The target is a pectinesterase inhibitor domain-containing protein. Its binding site is a mostly helical face with an adjoining loop, where acidic side chains lie among small nonpolar, polar and aromatic ones.

Target sequence: MAVEKSTKAQNYLKNLVNKYPSSKALKECSTYSYDACVSNFKVSLAELDEDRESASYDAFVAGDEPNRCDSLLAGEKKVNDSSISSLNDEMKFLSHVAVLVIARLPQ

The starting design is a 75-residue minibinder: MSEEEKKEERIKELFNTILESVEIHLKRQIDAGFPEELIQAFKERIEELKAGGPEGNVKPLRELHHAMIAAWRAA

The predicted pose of the binder on its target:
């Protein structure tokens, strides 16, 4: 679920880059930041049954990327699209929920 | 497929999933201008683990992944 939703959010951001080609913040969000976010969710899912603690950590750090994205865009002030902050908030929420769910899984 | 072959396939898949994330983090840190000494150390460890293959190297690769994340968070 988190991998699927983060991948969809990244694709939305990549399409939005076409509207704001001068925004370096948006390009970094859609590429570096969300590549890292998606890959950390993927690692968390892949290791869940083998190393629950590592899975929790990897899901936790995936949420750093939407935070960084919000900060970059706020500082740059070239993109005014409330959908971006909503997607980033959803990714932060999914990261937090994943950590809580992993902590509650039976062994 | 035997149970041992299924386990080997799962180990290979996990190793490759972590490696993909390690490569993503490496590229970002290079492009962000991280110190060359640190980047070279990460590259050498990545190549060493790739050469060793998945068996017995999932844990060391996971440790490298987390070290790279820690370096990013500290910057």
């Amino acid at each position: 679920m988190a991998v699927e939703k983060s991948t969809k959010a990244q694709n939305y951001l990549k399409n939005l880059v076409n509207k704001y080609p001068s925004s370096k913040a948006l390009k970094e969000c859609s590429t570096y930041s969300y590549d890292a976010c998606v890959s950390n969710f993927k690692v968390s899912l892949a290791e869940l049954d083998e190393d629950r603690e590592s899975a929790s950590y990897d899901a936790f750090v995936a949420g750093d990327e939407p935070n960084r994205c919000d900060s970059l865009l706020a500082g740059e002030k070239k993109v005014n699209d409330s959908s971006i902050s909503s997607l980033n908030d959803e990714m932060k929420f999914l990261s937090h929920v994943a950590v809580l769910v992993i902590a509650r899984l039976p062994q | 497929m035997s149970e041992e072959e299924k386990k080997e396939e799962r180990i290979k898949e996990l190793f490759n999933t972590i490696l993909e994330s390690v490569e993503i983090h490496l590229k970002r840190q290079i492009d962000a201008g991280f110190p060359e000494e640190l980047i070279q150390a990460f590259k050498e460890r990545i190549e060493e683990l790739k050469a060793g293959g998945p068996e017995g190297n999932v844990k060391p690769l996971r440790e490298l992944h987390h070290a790279m994340i820690a370096a990013w968070r500290a910057a």

The binder meets this face with its first and third helices. All structures and binding effects here are computed, and only experiments could confirm them. Each candidate is compared with the parent sequence, meaning the best design up to that point.

## Position 14

Does L14R sacrifice binding strength? No, predicted strength is roughly preserved. In the binder's first helix, Leu14 rests against the target's Ala46 and Glu47. Arginine keeps the Ala46 contact, hydrogen-bonds to that residue's backbone and forms salt bridges with the target's Asp49 and Glu50. The cost of stripping water from these charges may offset the gain. The change is not kept.

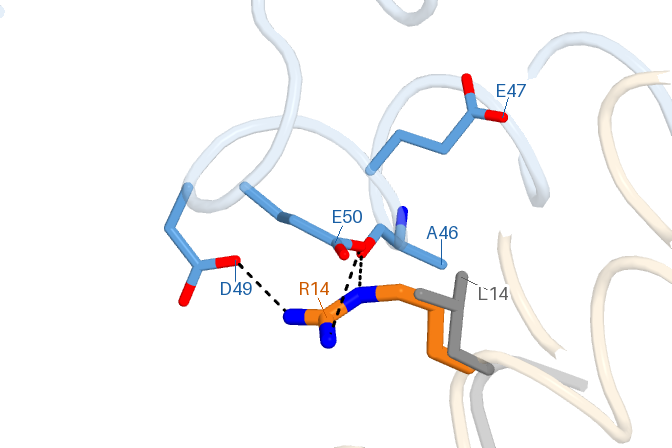
L14R is shown beside the target's Ala46, Glu47, Asp49 and Glu50, with the old side chain gray, the new one orange and target residues blue. In every panel, a dashed line is a polar contact in that particular model; the description keeps to bonds found in a majority of the models.

## Positions 21, 28 and 62

Is it true that a candidate with S21E, R28K and R62L binds about as well as the parent sequence? No, it is predicted to bind far worse. The binder's Ser21 normally hydrogen-bonds to the target's Ser39 and Asn40, while its Arg28 and Arg62 pair with acidic target residues. No reliable bound structure emerges, and the three effects cannot be separated.

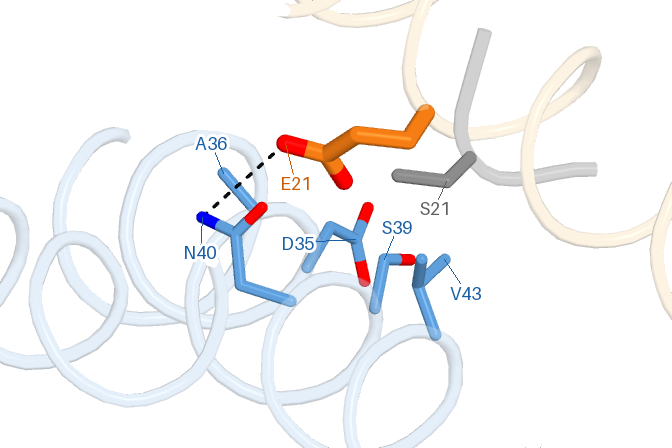
S21E is shown near the target's Ser39, Asn40 and Val43.

## Position 17

True or false: T17V alters binding very little? True, as modelled. Threonine and valine have similar branched shapes, and both fit against the target's Lys42, Val43 and Ala46. The hydroxyl therefore seems dispensable. The parent sequence stays as it is.

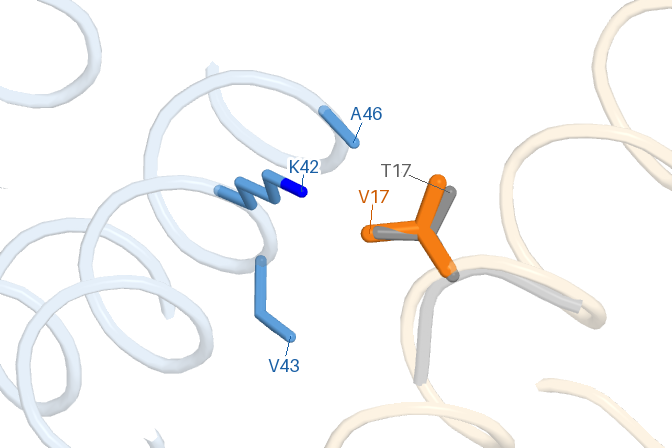
T17V sits beside the target's Lys42, Val43 and Ala46.

## Positions 27, 62 and 73

Is binding diminished by K27M, R62V and R73D? Yes, predicted binding is greatly diminished, and the binder cannot be placed with confidence. In the parent sequence, Lys27 touches the target's Tyr32, Arg62 pairs with the target's Glu47 and Asp51, and Arg73 with its Asp64. Losing positive charge opposite an acidic surface is a plausible cause.

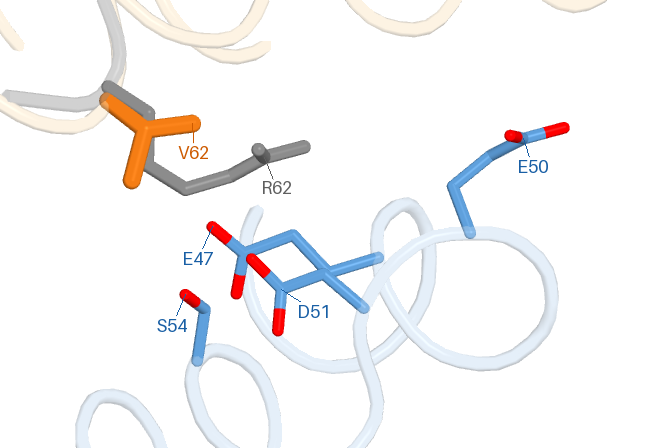
R62V is shown with the target's Glu47, Glu50, Asp51 and Ser54.

## Position 25

Would H25Q make this binder worse or better? Worse, by prediction. The binder's His25 hydrogen-bonds to the target's Asn40, whereas glutamine finds no lasting partner. The binder's Ser21 also loses its packing against the target's Ser39. Being polar is apparently not enough here, perhaps because the bond needs a particular geometry.

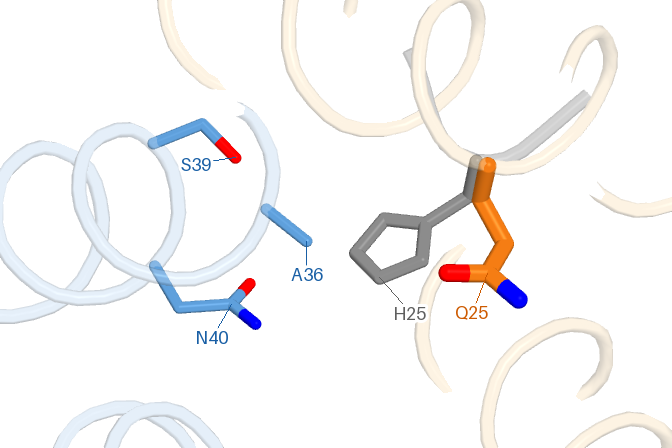
H25Q appears beside the target's Ala36, Ser39 and Asn40.

## Positions 8, 25, 43 and 68

Do E8L, H25N, K43R and M68V sacrifice binding strength? Yes, computed strength falls. The binder's Asn25 only grazes the target's Ala36 and Ser39, without the bond to Asn40, and packing by the binder's Ser21 and Lys27 is lost. The other three changed positions make no stable target contact before or after, so suspicion falls on H25N, though it is not isolated.

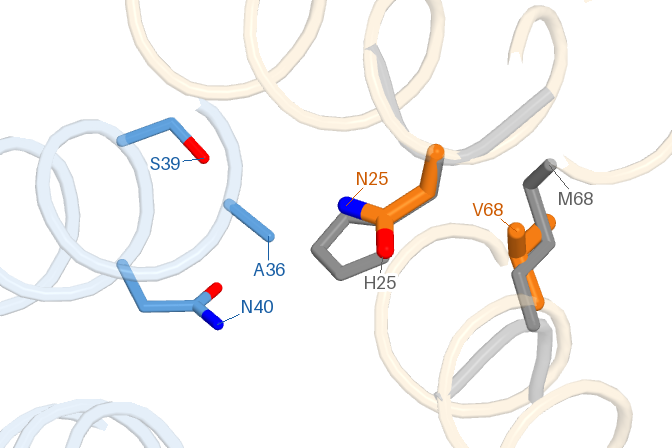
H25N and M68V are shown with the target's Ala36, Ser39 and Asn40.

## Positions 25, 44, 55 and 56

Suppose we claim that H25Q, E44D, E55I and G56N leave binding about equal. Is that true? No, modelled binding is worse. Gln25 again misses the target's Asn40, and the binder's Ser21 and His65 lose packing. The other changes, in the second helix and a loop, hold no contact with the target. H25Q, already unfavorable alone, could account for the result.

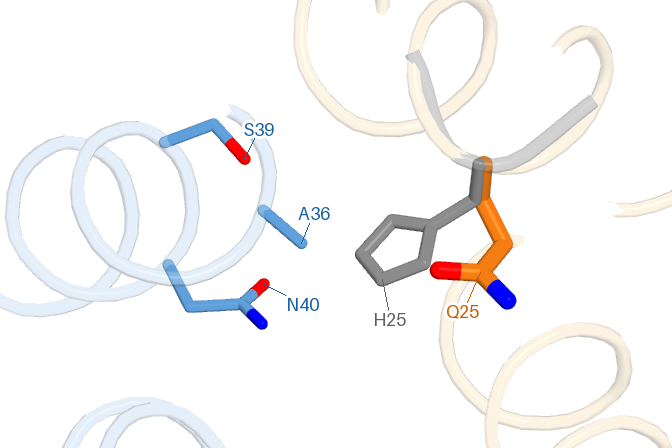
H25Q is drawn near the target's Ala36, Ser39 and Asn40.

## Positions 14, 21 and 28

True or false: L14Q, S21H and R28H make little difference? False; predicted binding deteriorates sharply, with no dependable bound arrangement. These changes disturb three points along the first helix: packing against the target's Ala46 and Glu47, hydrogen bonds to its Ser39 and Asn40, and contacts with its Tyr32 and Glu65. Any of them could contribute.

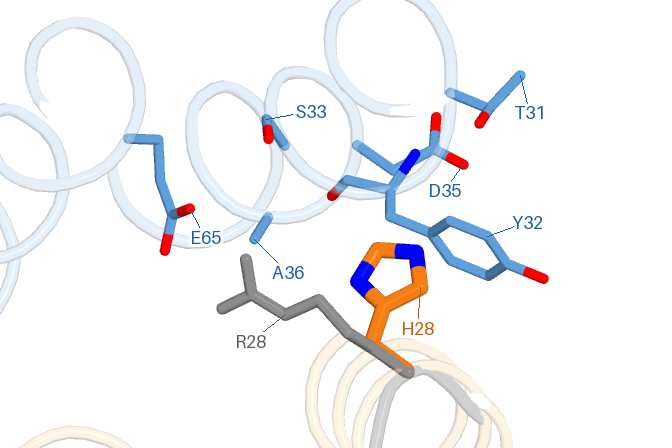
R28H, overlaid on the parent sequence's pose, is shown near the target's Tyr32, Ala36 and Glu65.

## Position 21

Is binding diminished in the S21Q candidate? Yes, severely, according to the prediction. The binder's small Ser21 lies right against the target's Ser39 and bonds to both it and Asn40. With glutamine, no convincing complex forms. The likely problem is lack of room, which may also help explain the candidates carrying S21E and S21H.

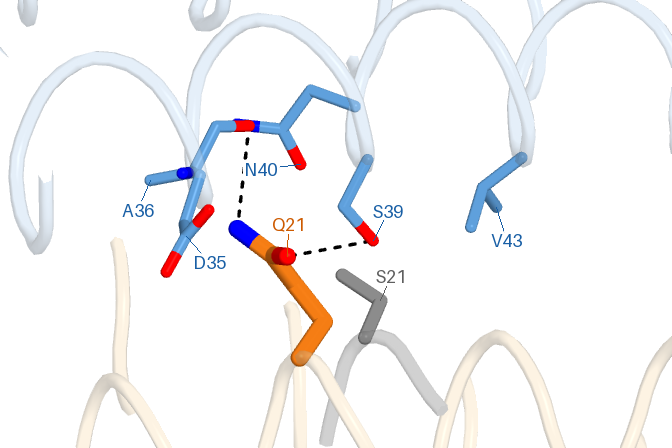
S21Q is shown among the target's Ala36, Ser39, Asn40 and Val43.

## Positions 17, 25 and 73

Would T17V, H25K and R73E together make binding worse or better? Better, as computed. The binder's Lys25 lies against the target's Ala36 and hydrogen-bonds to both Ser39 and Asn40, while the binder's Val17 keeps threonine's contacts. There are apparent costs: Glu73 faces a like charge in the target's Asp64, and the binder's Ser21 and Lys27 lose some contacts. Lysine's reach may explain the gain, although H25K is not tested alone. All three changes enter the parent sequence.

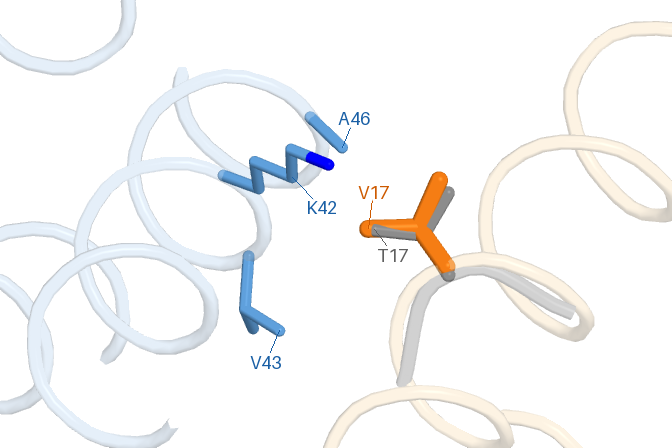
T17V is drawn with the target's Lys42, Val43 and Ala46.

## Positions 17, 25 and 62

Do V17R, K25D and R62L sacrifice binding strength? Yes, a great deal of predicted strength is lost, and the binder's placement becomes uncertain. Arginine replaces a compact residue facing the target's Val43, aspartate replaces the donor to its Ser39 and Asn40, and leucine cannot form salt bridges with its Glu47, Glu50 and Asp51. Each looks like a chemical mismatch.

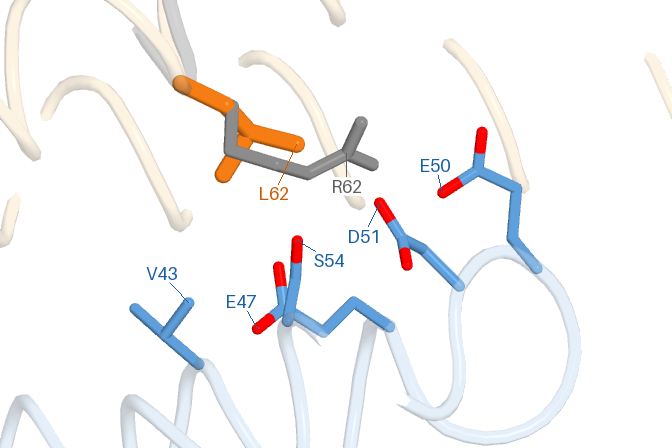
R62L, overlaid on the parent sequence's pose, appears with the target's Glu47, Glu50 and Asp51.

## Positions 27, 65 and 66

Is it true that a candidate with K27I, H65L and H66D roughly equals the parent sequence? No, it is expected to bind far worse, and it yields no trustworthy complex. The binder's Lys27 only brushes the target's Tyr32. On the third helix, however, His65 meets the target's Val43, and His66 contacts the target's Tyr57 and hydrogen-bonds to its Asp58. An aspartate facing Asp58 may be repelled, though the other changes could also matter.

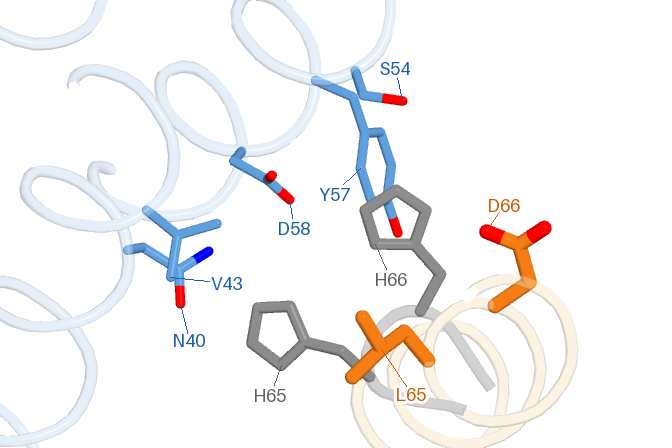
H65L and H66D, overlaid on the parent sequence's pose, are shown with the target's Val43, Tyr57 and Asp58.

## Positions 24, 28, 31 and 65

True or false: I24M, R28K, D31M and H65Y hardly affect binding? False; computed binding deteriorates greatly. In the parent sequence, Arg28 and Asp31 both engage the target's Tyr32, while Ile24 and His65 touch the target's Asp35 and Val43, respectively. Disruption around Tyr32 or crowding by the new tyrosine might be responsible, but there is no reliable structure to tell us.

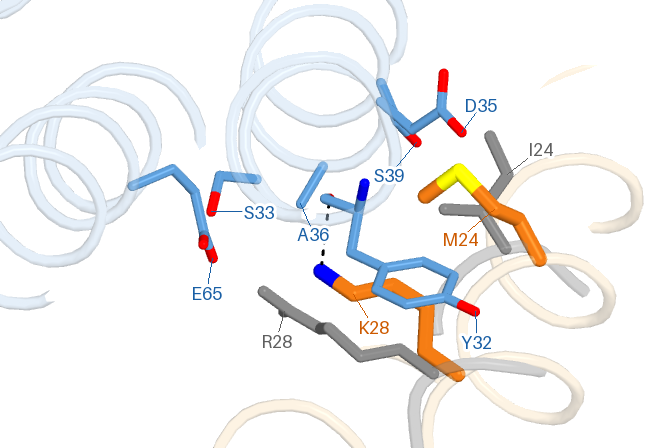
R28K and I24M are shown near the target's Tyr32, Asp35 and Glu65.

## Position 73

Is binding diminished by E73K? No, predicted binding is enhanced. Near the end of the binder's third helix, Glu73 places a negative charge close to the target's Asp64. Lysine turns that likely repulsion into a salt bridge. Because this change comes alone, it earns the credit, and it joins the parent sequence.

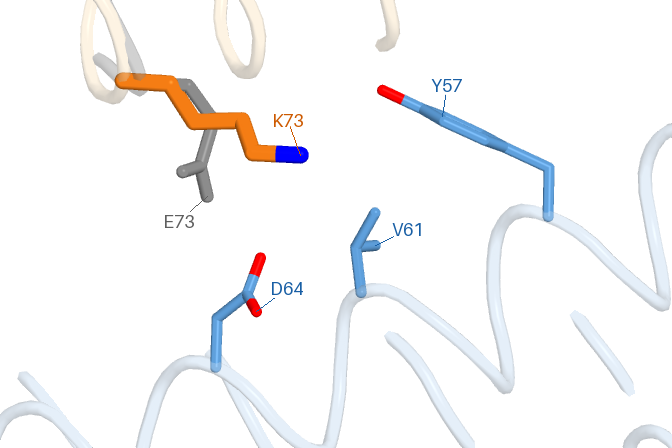
E73K appears beside the target's Tyr57, Val61 and Asp64.

## Position 21 again

Would S21A make the binder worse or better? Neither, to judge by the prediction. Alanine gives up serine's hydrogen bond to the target's Ser39 and only skims Ser39 and Val43, while the binder's His65 loses its packing against Val43. Small size thus seems to matter more here than the hydroxyl. The parent sequence keeps serine.

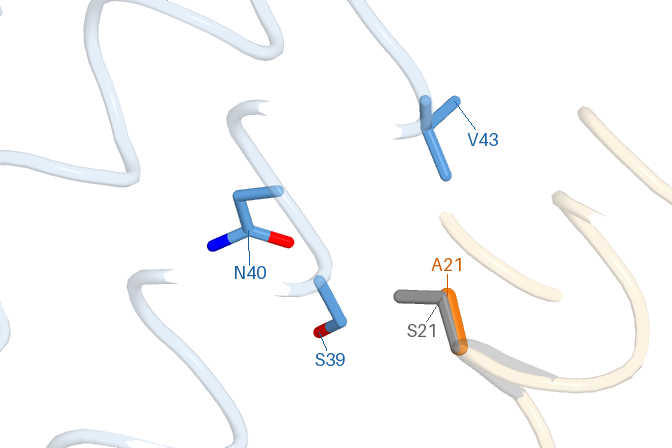
S21A is shown with the target's Ser39, Asn40 and Val43.

## Positions 21, 28, 62 and 72

Do S21L, R28E, R62K and W72Q sacrifice binding strength? Yes, modelled strength drops steeply, leaving no credible bound position. Leucine adds bulk where serine sat, and glutamate reverses the charge facing the target's Glu65. Lysine shortens the side chain facing the acidic loop, and glutamine removes the ring resting on the target's Arg68. These possible causes cannot be disentangled.

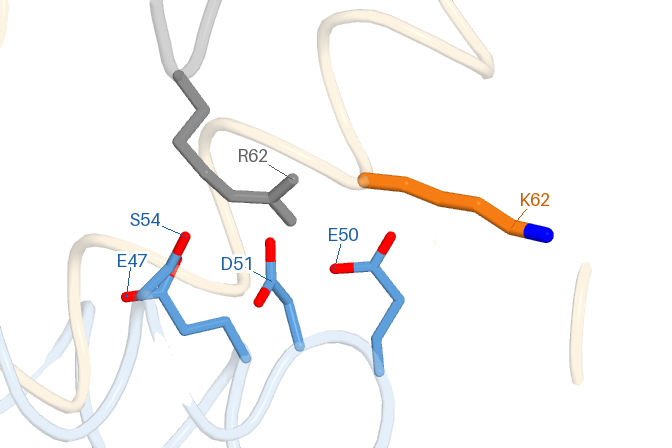
R62K, overlaid on the parent sequence's pose, is drawn with the target's Glu47, Glu50 and Asp51.

## Positions 25, 27, 62 and 65

Suppose we claim that K25I, K27Q, R62E and H65Y leave binding about equal. True or false? False; predicted binding is far worse, with no well-defined complex. Isoleucine cannot reproduce lysine's bonds to the target's Ser39 and Asn40, and Glu62 would face the target's acidic cluster. Contacts with the target's Tyr32 and Val43 may suffer too.

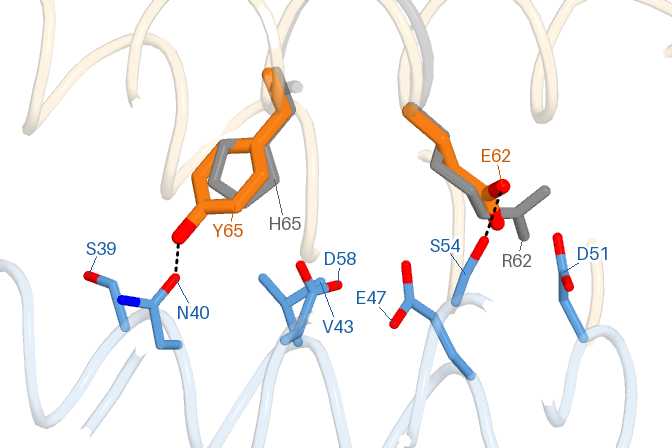
R62E and H65Y appear with the target's Val43, Glu47 and Asp51.

## Positions 14, 28, 62 and 66

True or false: L14V, R28A, R62K and H66Y change binding very little? False; computed binding deteriorates badly, although a bound structure is still obtained. The binder's Val14 scarcely reaches the target, and its Ala28 touches the target's Tyr32 but cannot pair with Glu65. Lys62 keeps salt bridges to the target's Glu50 and Asp51 but loses the one to Glu47. Tyr66 hydrogen-bonds to the target's Ser54 instead of Asp58. These losses seem to outweigh a new bond from the binder's Trp72 to the target's Glu65.

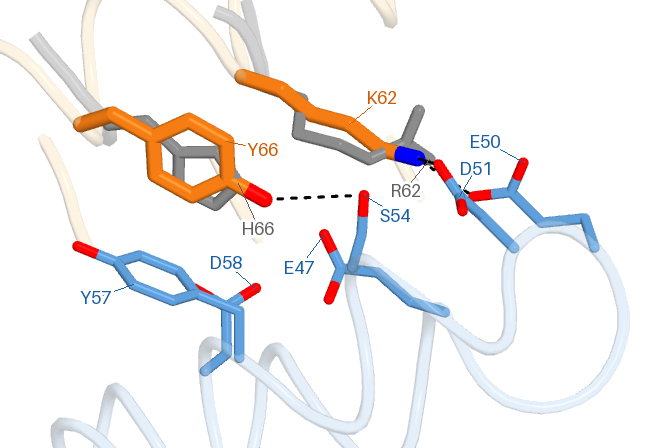
R62K and H66Y are shown with the target's Glu47, Glu50, Asp51, Ser54, Tyr57 and Asp58.

## Positions 14, 21, 45 and 68

Is binding diminished by L14R, S21A, R45K and M68I? No, it is predicted to be enhanced. The binder's Arg14 hydrogen-bonds to the backbone of the target's Ala46 and pairs with its Asp49. Ala21 nestles against the target's Ser39, while the binder's Lys25 loses its packing against the target's Ala36. Binder positions 45 and 68 make no lasting target contact. L14R and S21A were each about neutral alone, the former in the starting design, so the contacts do not fully explain the gain. All four changes are kept.

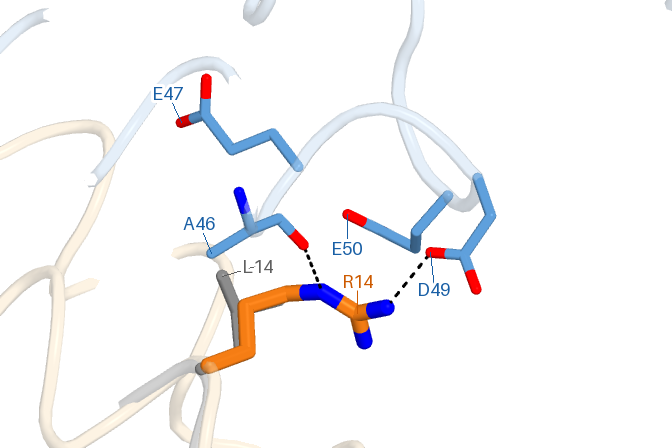
L14R is drawn beside the target's Ala46, Glu47, Asp49 and Glu50.

## What this target wants

The best design carries L14R, T17V, S21A, H25K, R45K, M68I and R73K. It is predicted to bind far better than the starting design, with a confidently modelled interface.

Its sequence is: MSEEEKKEERIKERFNVILEAVEIKLKRQIDAGFPEELIQAFKEKIEELKAGGPEGNVKPLRELHHAIIAAWKAA

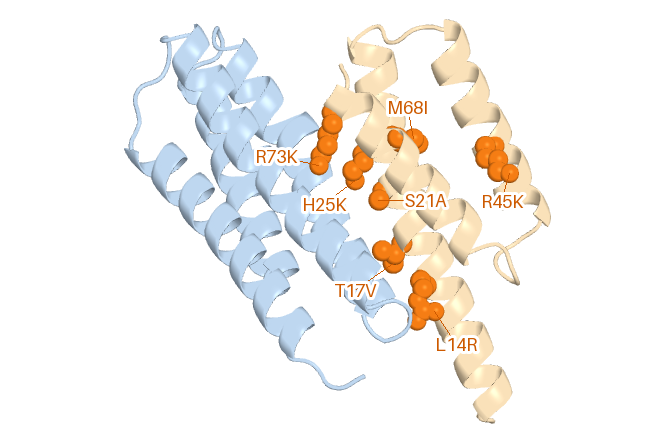
The whole final complex is shown with the target pale blue, the binder pale orange and the side chains that differ from the start as orange spheres.

The predictions favor positive charges placed opposite the target's acids. Binder Arg62 meets target Glu47, Glu50 and Asp51, binder Arg28 meets target Glu65, binder Lys73 meets target Asp64, and binder Arg14 meets target Asp49. The cleanest evidence is the advantage of lysine over glutamate at position 73. Every candidate replacing Arg28 or Arg62 fares far worse, even with lysine, but each also carries other changes.

Opposite the target's Ser39 and Asn40, the predictions favor a small residue, serine or alanine, at binder position 21, and a hydrogen-bonding side chain that reaches Asn40, lysine or histidine, at position 25. Valine and threonine serve about equally at binder position 17, which joins the binder's Ile18 and His65 around the target's Val43. The best design also retains Asp31 against the target's Tyr32, His66 against its Tyr57 and Asp58, and packing from the binder's Ile24, Ile69 and Trp72, though none of these is tested alone.

The predictions argue against larger side chains at binder position 21, glutamine or asparagine at position 25, and acidic residues facing the target's own acids.